The target was the RES domain-containing protein from Microvirga.

Target sequence: MRQNTATSSKRRPPARIWKLYSVSVPGFGREIIHALSKQAALREAKNCEAFGSMSFAQFRQIVTAYMLKEPLADDGYGYIRSQYGVEVRVHRGCWVKDPNSSHYGKVGNVLYAGRSANHVRVALLGHDTPLNFHPLDIGMDIPAYIPDAA

Starting minibinder sequence: GSEVDEEELTAEEVEELIRSLRERGLEVLPLPTPKGEYVRVFLSIYDPKENSSSMKFVRYRRQ

Predicted starting complex, target first:
């Protein structure tokens, strides 16, 4: 939606820049989370059995997080590549090819693997929250023509 | 409606955008998809210095 005036300066939405964060809590393992912000990474890290019932304010008091500026050697998709034959790789473009998905035909980038060993974590264009897709439901070669869903 | 505003450029402007990004050290993977009178181009952009990524959708009219 444009602003209410014909003469107002246009505001472009902020660019979505996906960054990698290391998140840790004393006494627990370190988690690597691909996210739009430190706050988003913290919310994702908190969303688990150990911390889910804690308030976000309480969680922030015990968590340490910082941006990782160097790529990891392992994107976490080795199992998916070997078991499904899909050449998933972090930072590569992909599309949702399952015509029954509510996201059919959408494009996005592959993120570093999340908590699920059998899913590809994807940042869909225009979405603030990553989604998980089965490897057979995404394509790494975006076709020249994407048919309408039946 | 789309959550993303597709910027319309000329084909030459898309090529210039890609070249400009690459000259800045960014890794750009353009994925064109013809759609009617337009070619829609998904740009997957990775910054190896910051280990960060972004995406952009542009389109240009077929000539």
């Amino acid at each position: 939606m444009r602003q209410n005036t014909a003469t107002s300066s246009k505001r472009r939405p902020p660019a979505r820049i996906w960054k990698l964060y290391s998140v840790s809590v004393p006494g627990f393992g370190r988690e690597i989370i691909h996210a739009l912000s430190k706050q988003a990474a913290l919310r994702e890290a908190k969303n688990c059995e150990a911390f889910g019932s804690m308030s976000f304010a309480q969680f922030r008091q015990i968590v340490t997080a910082y941006m990782l500026k160097e790529p990891l050697a392992d994107d976490g998709y080795g199992y998916i590549r070997s078991q499904y034959g899909v050449e998933v790789r972090v930072h590569r473009g992909c599309w949702v090819k399952d015509p029954n998905s509510s996201h059919y035909g959408k494009v996005g980038n592959v993120l570093y693997a999340g908590r699920s060993a059998n899913h590809v974590r994807v940042a869909l264009l225009g979405h603030d929250t990553p989604l998980n897709f089965h490897p057979l439901d995404i394509g790494m070669d975006i076709p020249a023509y994407i048919p309408d869903a039946a | 409606g789309s959550e993303v505003d597709e910027e319309e450029l000329t084909a030459e402007e898309v090529e210039e955008l890609i070249r400009s990004l690459r000259e800045r050290g960014l890794e750009v993977l353009p994925l064109p998809t013809p759609k009617g009178e337009y070619v829609r181009v998904f740009l997957s952009i990775y910054d190896p210095k910051e280990n960060s990524s972004s995406m952009k959708f542009v389109r240009y009219r077929r000539q």

All structures and outcomes were computed rather than measured, with the effect of each change inferred from a prediction of the complex.

Round 1 tried N51F, in the binder's fourth strand, which was predicted to be detrimental to binding relative to the starting design. N51 had hydrogen-bonded to the backbone of target L68 and E70 while resting against K69, E70 and P71. Phenylalanine still lay against that loop, but its ring could not replace the amide's hydrogen bonds. Binder E50 also lost its salt bridge and packing with target K69, and binder F57 left target V107. A new salt bridge from binder D5 to target R12 apparently did not compensate, and the starting design remained the incumbent.

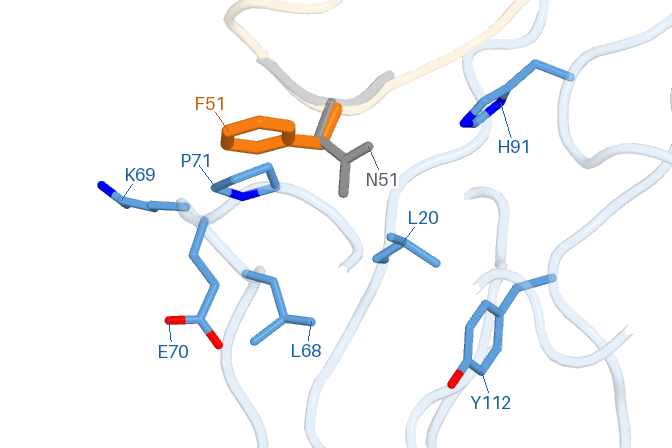
N51F is shown with the old side chain in gray, the new one in orange and target residues in blue, including L68, K69, E70 and P71. In every panel, a dashed line is a polar contact in that particular model; the description keeps to bonds found in a majority of the models.

In round 2, L31N in the second strand helped this binder's predicted binding. Leucine and asparagine both sat against target I142, while binder F42 lost contact with target L125 and binder S44 lost its hydrogen bond to the backbone of target H91. These contacts did not explain the gain, although a small polar side chain may have suited a partly exposed position. The L31N design became the incumbent.

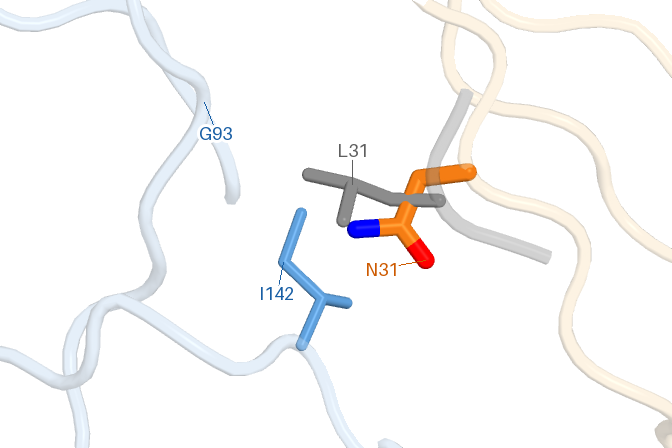
L31N is shown beside target G93 and I142.

Round 3 applied N51F to the design carrying L31N, and the incumbent was predicted to remain the better binder by a wide margin. Again the ring stayed against target K69, E70 and P71 without the hydrogen bonds to the L68 and E70 backbone, and again binder E50 came away from target K69. Binder F42 regained target L125. The repeated losses suggested that this target loop needed a polar partner for its backbone as well as something to lean on. N51 was kept.

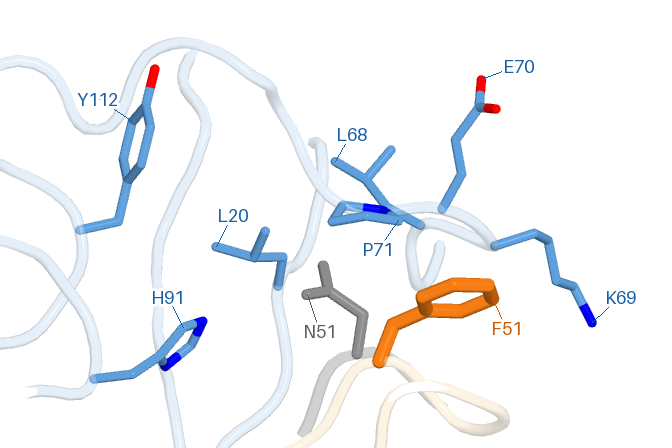
N51F is shown in the L31N background, near target L68, K69, E70, P71 and H91.

In round 4, computed affinity following E27D turned out essentially unchanged. Neither glutamate nor aspartate at this second-strand position made a lasting contact with the target. The change kept the negative charge and shortened the side chain by one methylene, so it probably had little to disturb. The incumbent retained E27.

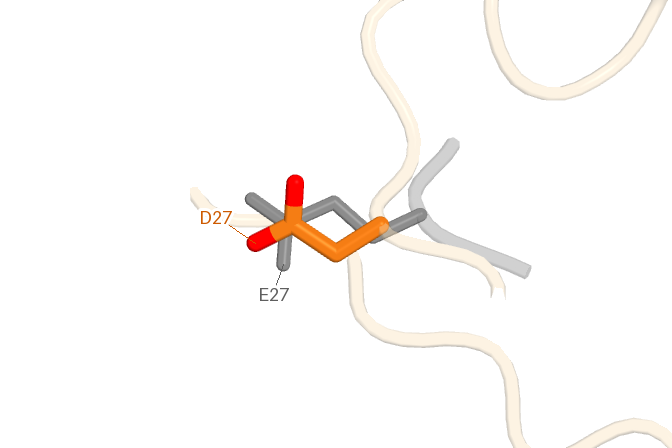
E27D is shown with no target residue near enough to be drawn.

Round 5 introduced S2E, in the binder's N-terminal loop, which was likely neutral for predicted binding relative to the incumbent. Serine had no regular partner on the target, and the longer glutamate only grazed target G126. Binder F42 also picked up target L125. A glancing contact from a chain end would be expected to contribute little, and the change was not carried forward.

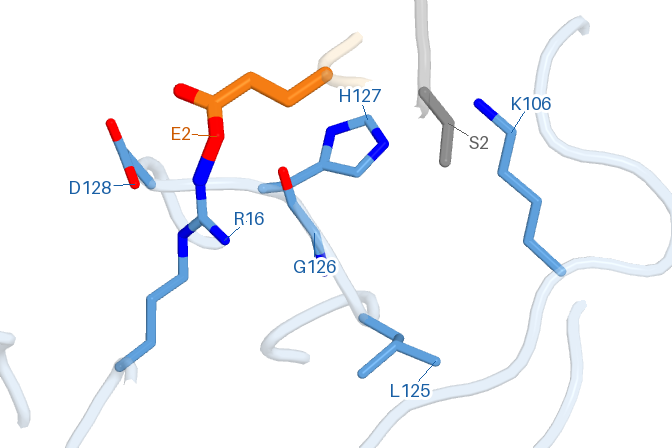
S2E is shown near target R16, K106, L125, G126, H127 and D128.

In round 6, T33N in the second strand hindered binding in the prediction. Threonine had rested on target P143 and A144. Asparagine hydrogen-bonded to the backbone of those residues and stayed against A144, but gave up the packing on P143. The contacts alone did not account for the decline. One possibility was that the longer amide fitted awkwardly so close to the target backbone, or cost more to strip of water than its bonds returned. T33 stayed.

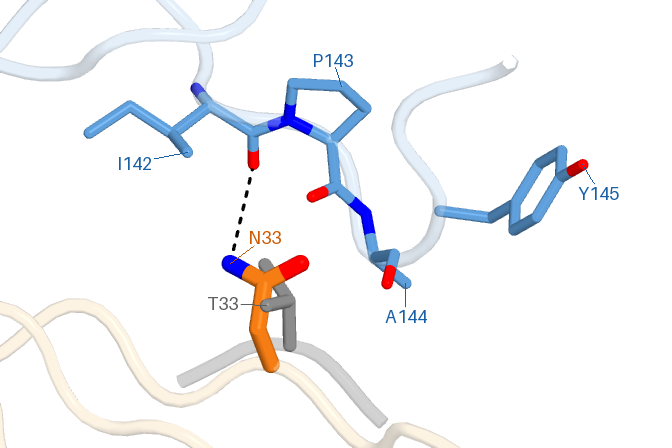
T33N is shown alongside target I142, P143, A144 and Y145.

Round 7 made F42Y in the third strand, which left the incumbent as the better predicted binder. F42 had covered a largely nonpolar patch formed by target G93, V107, G108 and I142. Tyrosine kept V107 and I142 and reached L125, but no longer lay on the glycines. Nearby, binder M55 traded target A123 for V107, binder F57 lost V107, and binder S54 gained target I17. Glycines leave a flat surface that a side chain can approach closely, and the added hydroxyl may have spoiled that fit. The change was dropped.

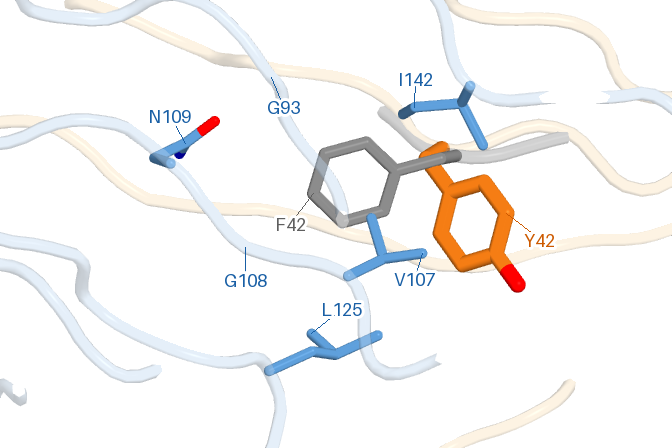
F42Y is shown among target G93, V107, G108, N109, L125 and I142.

In round 8, predicted affinity after T33S came out about the same. Like asparagine, serine exchanged threonine's packing on target P143 for hydrogen bonds to the P143 and A144 backbone, while remaining against A144. Since the same contacts had accompanied a decline with asparagine, the difference plausibly lay in the side chain itself, with a compact hydroxyl residue fitting more easily than an amide. The incumbent kept its threonine.

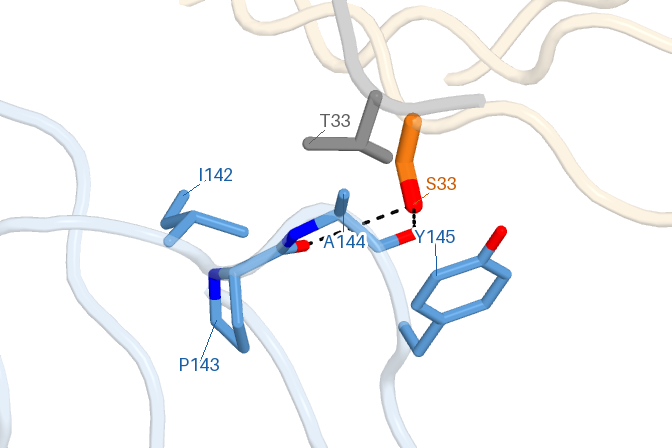
T33S is shown alongside target I142, P143, A144 and Y145.

Round 9 tried L29E, in the second strand, which was predicted to benefit binding relative to the incumbent. Leucine had only brushed target R92, whereas glutamate hydrogen-bonded to the backbone of target G93. Binder E27 now formed a salt bridge with target R92, binder F42 regained target L125, and binder S44 recovered its bond to the backbone of target H91. Binder N51 lost its bond to target L68. A carboxylate probably suited this spot because it could accept a backbone hydrogen bond in a positively charged neighborhood. L29E joined L31N in the new incumbent.

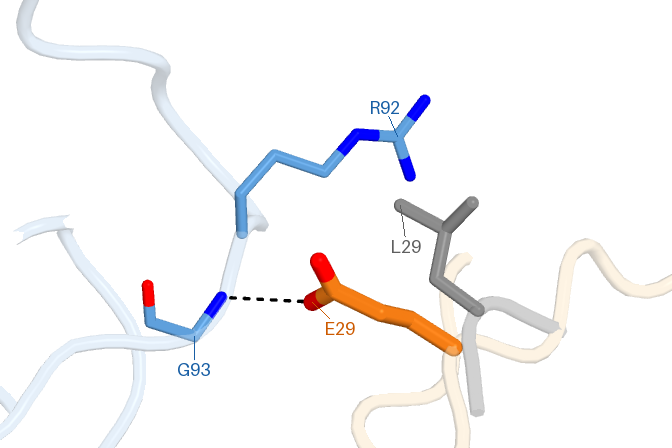
L29E is shown next to target R92 and G93.

In round 10, Y46F in the third strand was computed to be binding-neutral for this binder. Tyrosine and phenylalanine both leaned on target H91, and nothing else shifted at the interface. This suggested that the aromatic ring supplied the contact and that the hydroxyl was dispensable. With no gain from the change, Y46 was retained.

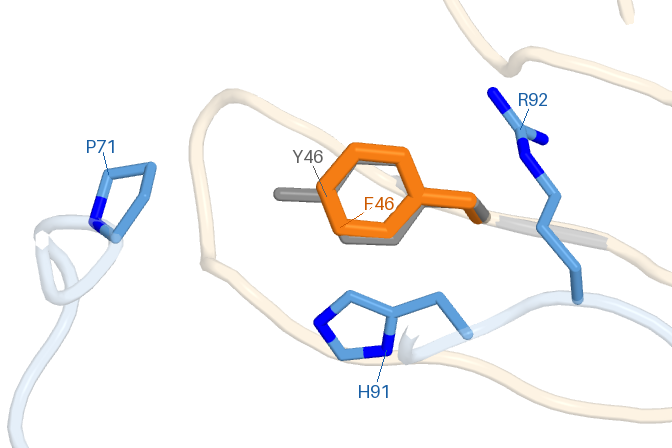
Y46F is shown near target P71, H91 and R92.

Round 11 introduced F42S, and the incumbent was expected to be much the better binder. Phenylalanine had spanned target V107, G108, L125 and I142. With serine, the binder could not be placed reliably on the target, so no new contacts could be read. A small polar side chain presumably left this hydrophobic patch uncovered and removed one of the main anchors of the interface. F42 stayed in place.

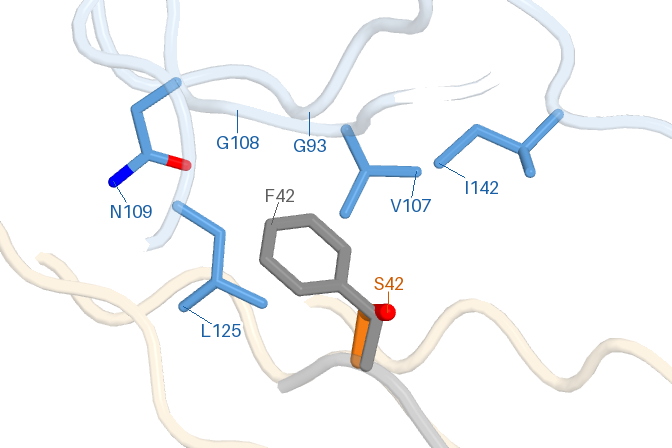
F42S is shown with target G93, V107, G108, N109, L125 and I142.

In round 12, modelled affinity following M55W, in the fourth strand, turned out far lower. Methionine had nestled among target G108, N109, A123 and L125, adjoining the patch covered by binder F42. The tryptophan variant had no dependable bound arrangement, so the cause could only be inferred. Methionine is slender and can bend to follow a surface, whereas a large, rigid indole probably could not fit the same space. The change was discarded.

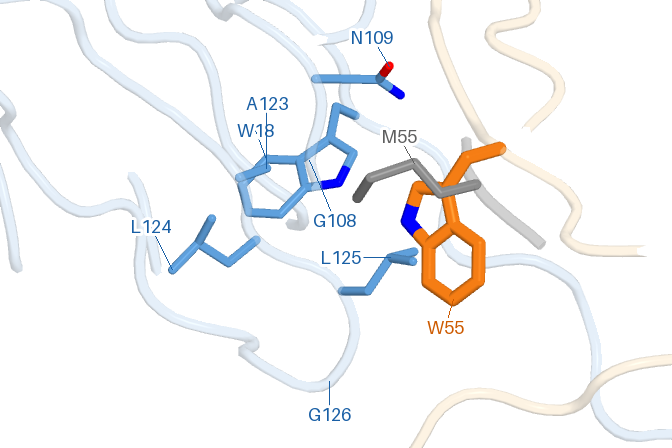
M55W is shown among target W18, G108, N109, A123 and L125.

Round 13 tried E50I, in the loop before the fourth strand, which was likely detrimental to predicted binding compared with the incumbent. Glutamate had both lain against target K69 and formed a salt bridge with it, and isoleucine preserved only the packing. Also lost were the salt bridge from binder E27 to target R92, the bond from binder N51 to the backbone of target E70, and the contact of binder S53 with target H91. The charge pair may have helped to seat this whole turn, and E50 was kept.

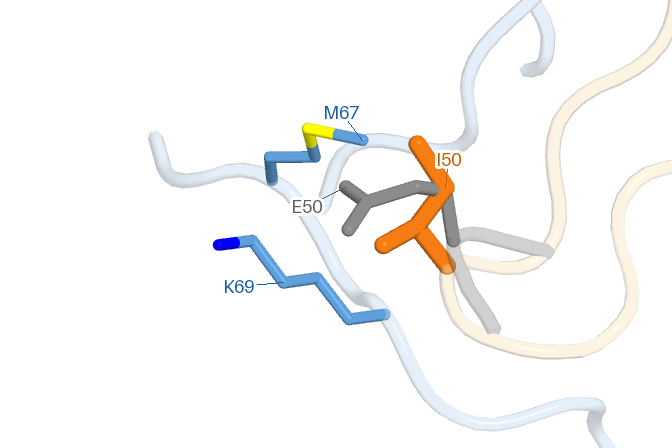
E50I is shown beside target M67 and K69.

In round 14, M55P severely hindered predicted binding. In place of methionine's contacts with target G108, N109, A123 and L125, there was no trustworthy placement of the binder at all. Proline has little reach, lacks a backbone NH and fits poorly within a strand. It may therefore have both emptied the hydrophobic site and distorted the fourth strand, where binder S53 paired with the backbone of target W18. The incumbent retained M55.

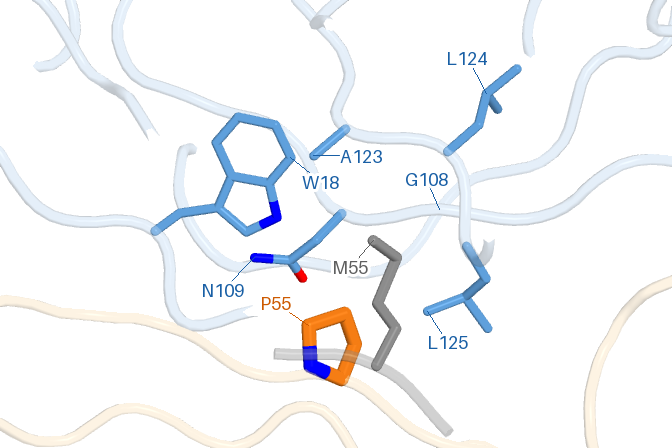
M55P is shown with target W18, G108, N109, A123, L124 and L125.

Round 15 made P34I, in the second strand, and the variant was predicted to outperform the incumbent as a binder. Proline had made only marginal contact with target A144, while isoleucine formed a backbone-to-backbone hydrogen bond with it. Next door, binder T33 gained a hydrogen bond to the backbone of target P143 and a contact with target I146. Replacing proline frees a backbone NH, which probably let the strand pair with this target loop. Whether isoleucine itself mattered was unclear, as no other replacement was tried. P34I was carried forward with L29E and L31N.

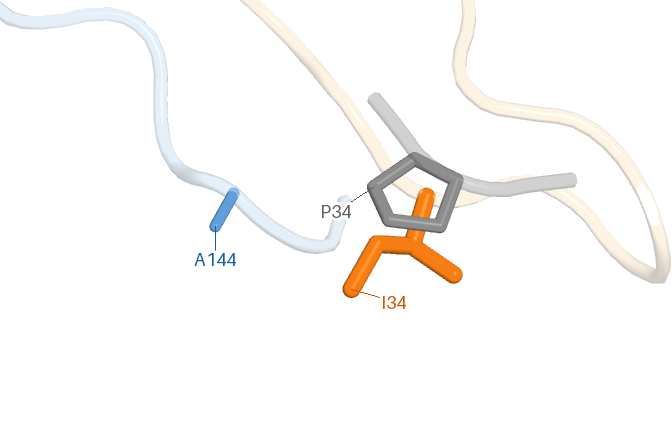
P34I is shown next to target A144.

In round 16, computed affinity after F42M was about level with the incumbent's. Methionine kept the ring's contacts with target V107 and G108 but not those with L125 and I142. Binder N51 traded a hydrogen bond to target H91 for one to the L68 backbone. Binder S53 gained a bond to target H91, binder S44 lost its bond to that residue's backbone, and binder T33 came off target A144. Taken with tyrosine and serine, this suggested that position 42 needed nonpolar bulk over V107 and G108 more than it needed a ring. F42 was retained.

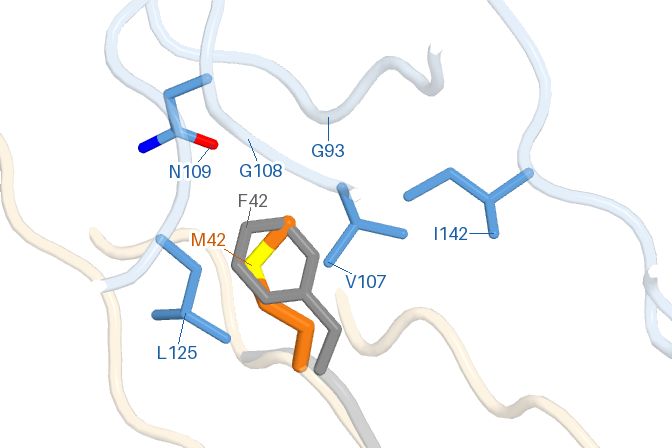
F42M is shown among target G93, V107, G108, N109, L125 and I142.

Round 17 tried S53D, in the fourth strand, which was predicted to be neutral for binding relative to the incumbent. Aspartate preserved serine's backbone pairing with target W18, added hydrogen bonds to target H34 and H91, and lay against H91. Binder F57 also reached target V107. However, binder E29 lost a salt bridge with target R89, and the backbone of binder S54 lost its bond to target N109. The gains and losses may have cancelled, and the change was not adopted.

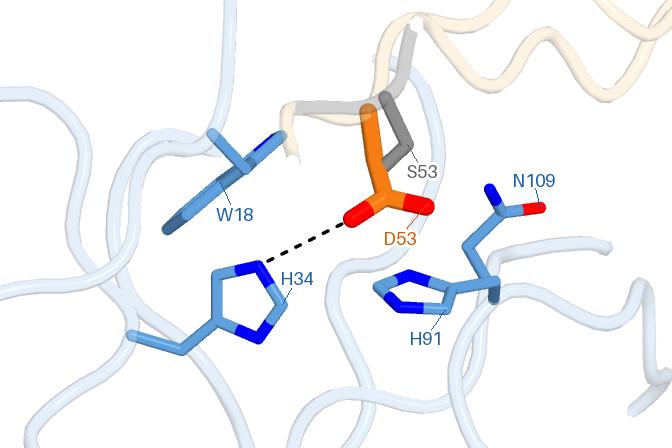
S53D is shown near target W18, H34, H91 and N109.

The best design overall was the incumbent from round 15, carrying L29E, L31N and P34I. It was predicted to bind far better than the starting design, and its interface was modelled with confidence.

Final sequence: GSEVDEEELTAEEVEELIRSLRERGLEVEPNPTIKGEYVRVFLSIYDPKENSSSMKFVRYRRQ

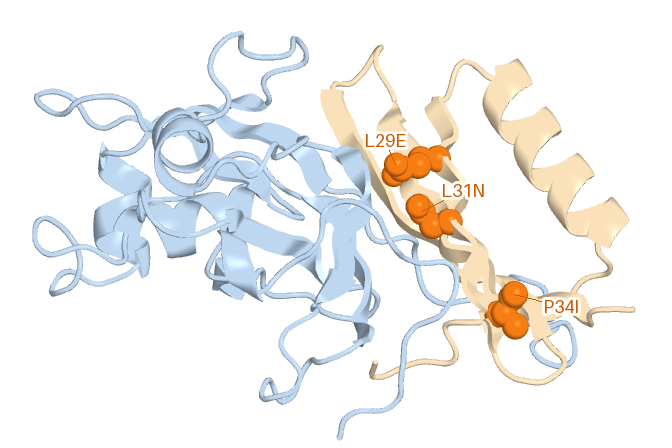
The whole final complex is shown with the target in pale blue, the binder in pale orange and the side chains from L29E, L31N and P34I as orange spheres.

The predictions favored a binder with a hydrophobic center, in which positions 42 and 55 covered target V107, G108, A123, L125 and I142. Position 42 needed a sizeable nonpolar side chain, either phenylalanine or methionine, and position 55 did far better with flexible methionine than with either replacement. At the target loop from L68 to P71, they favored an acidic binder residue at 50 to pair with K69 and an asparagine at 51 to bond with the backbone. Either tyrosine or phenylalanine at binder 46 served against target H91, and either serine or aspartate at 53 maintained the backbone pairing with target W18.

The predicted gains all came from the binder's second strand: glutamate at 29 near target R89 and G93, asparagine at 31 beside target I142, and a residue with a free backbone NH at 34 to pair with target A144. Threonine or serine suited position 33. The choices to avoid were serine or tyrosine at 42, tryptophan or proline at 55, asparagine at 33, and hydrophobic replacements at 50 or 51 that kept the packing but gave up the polar bonds.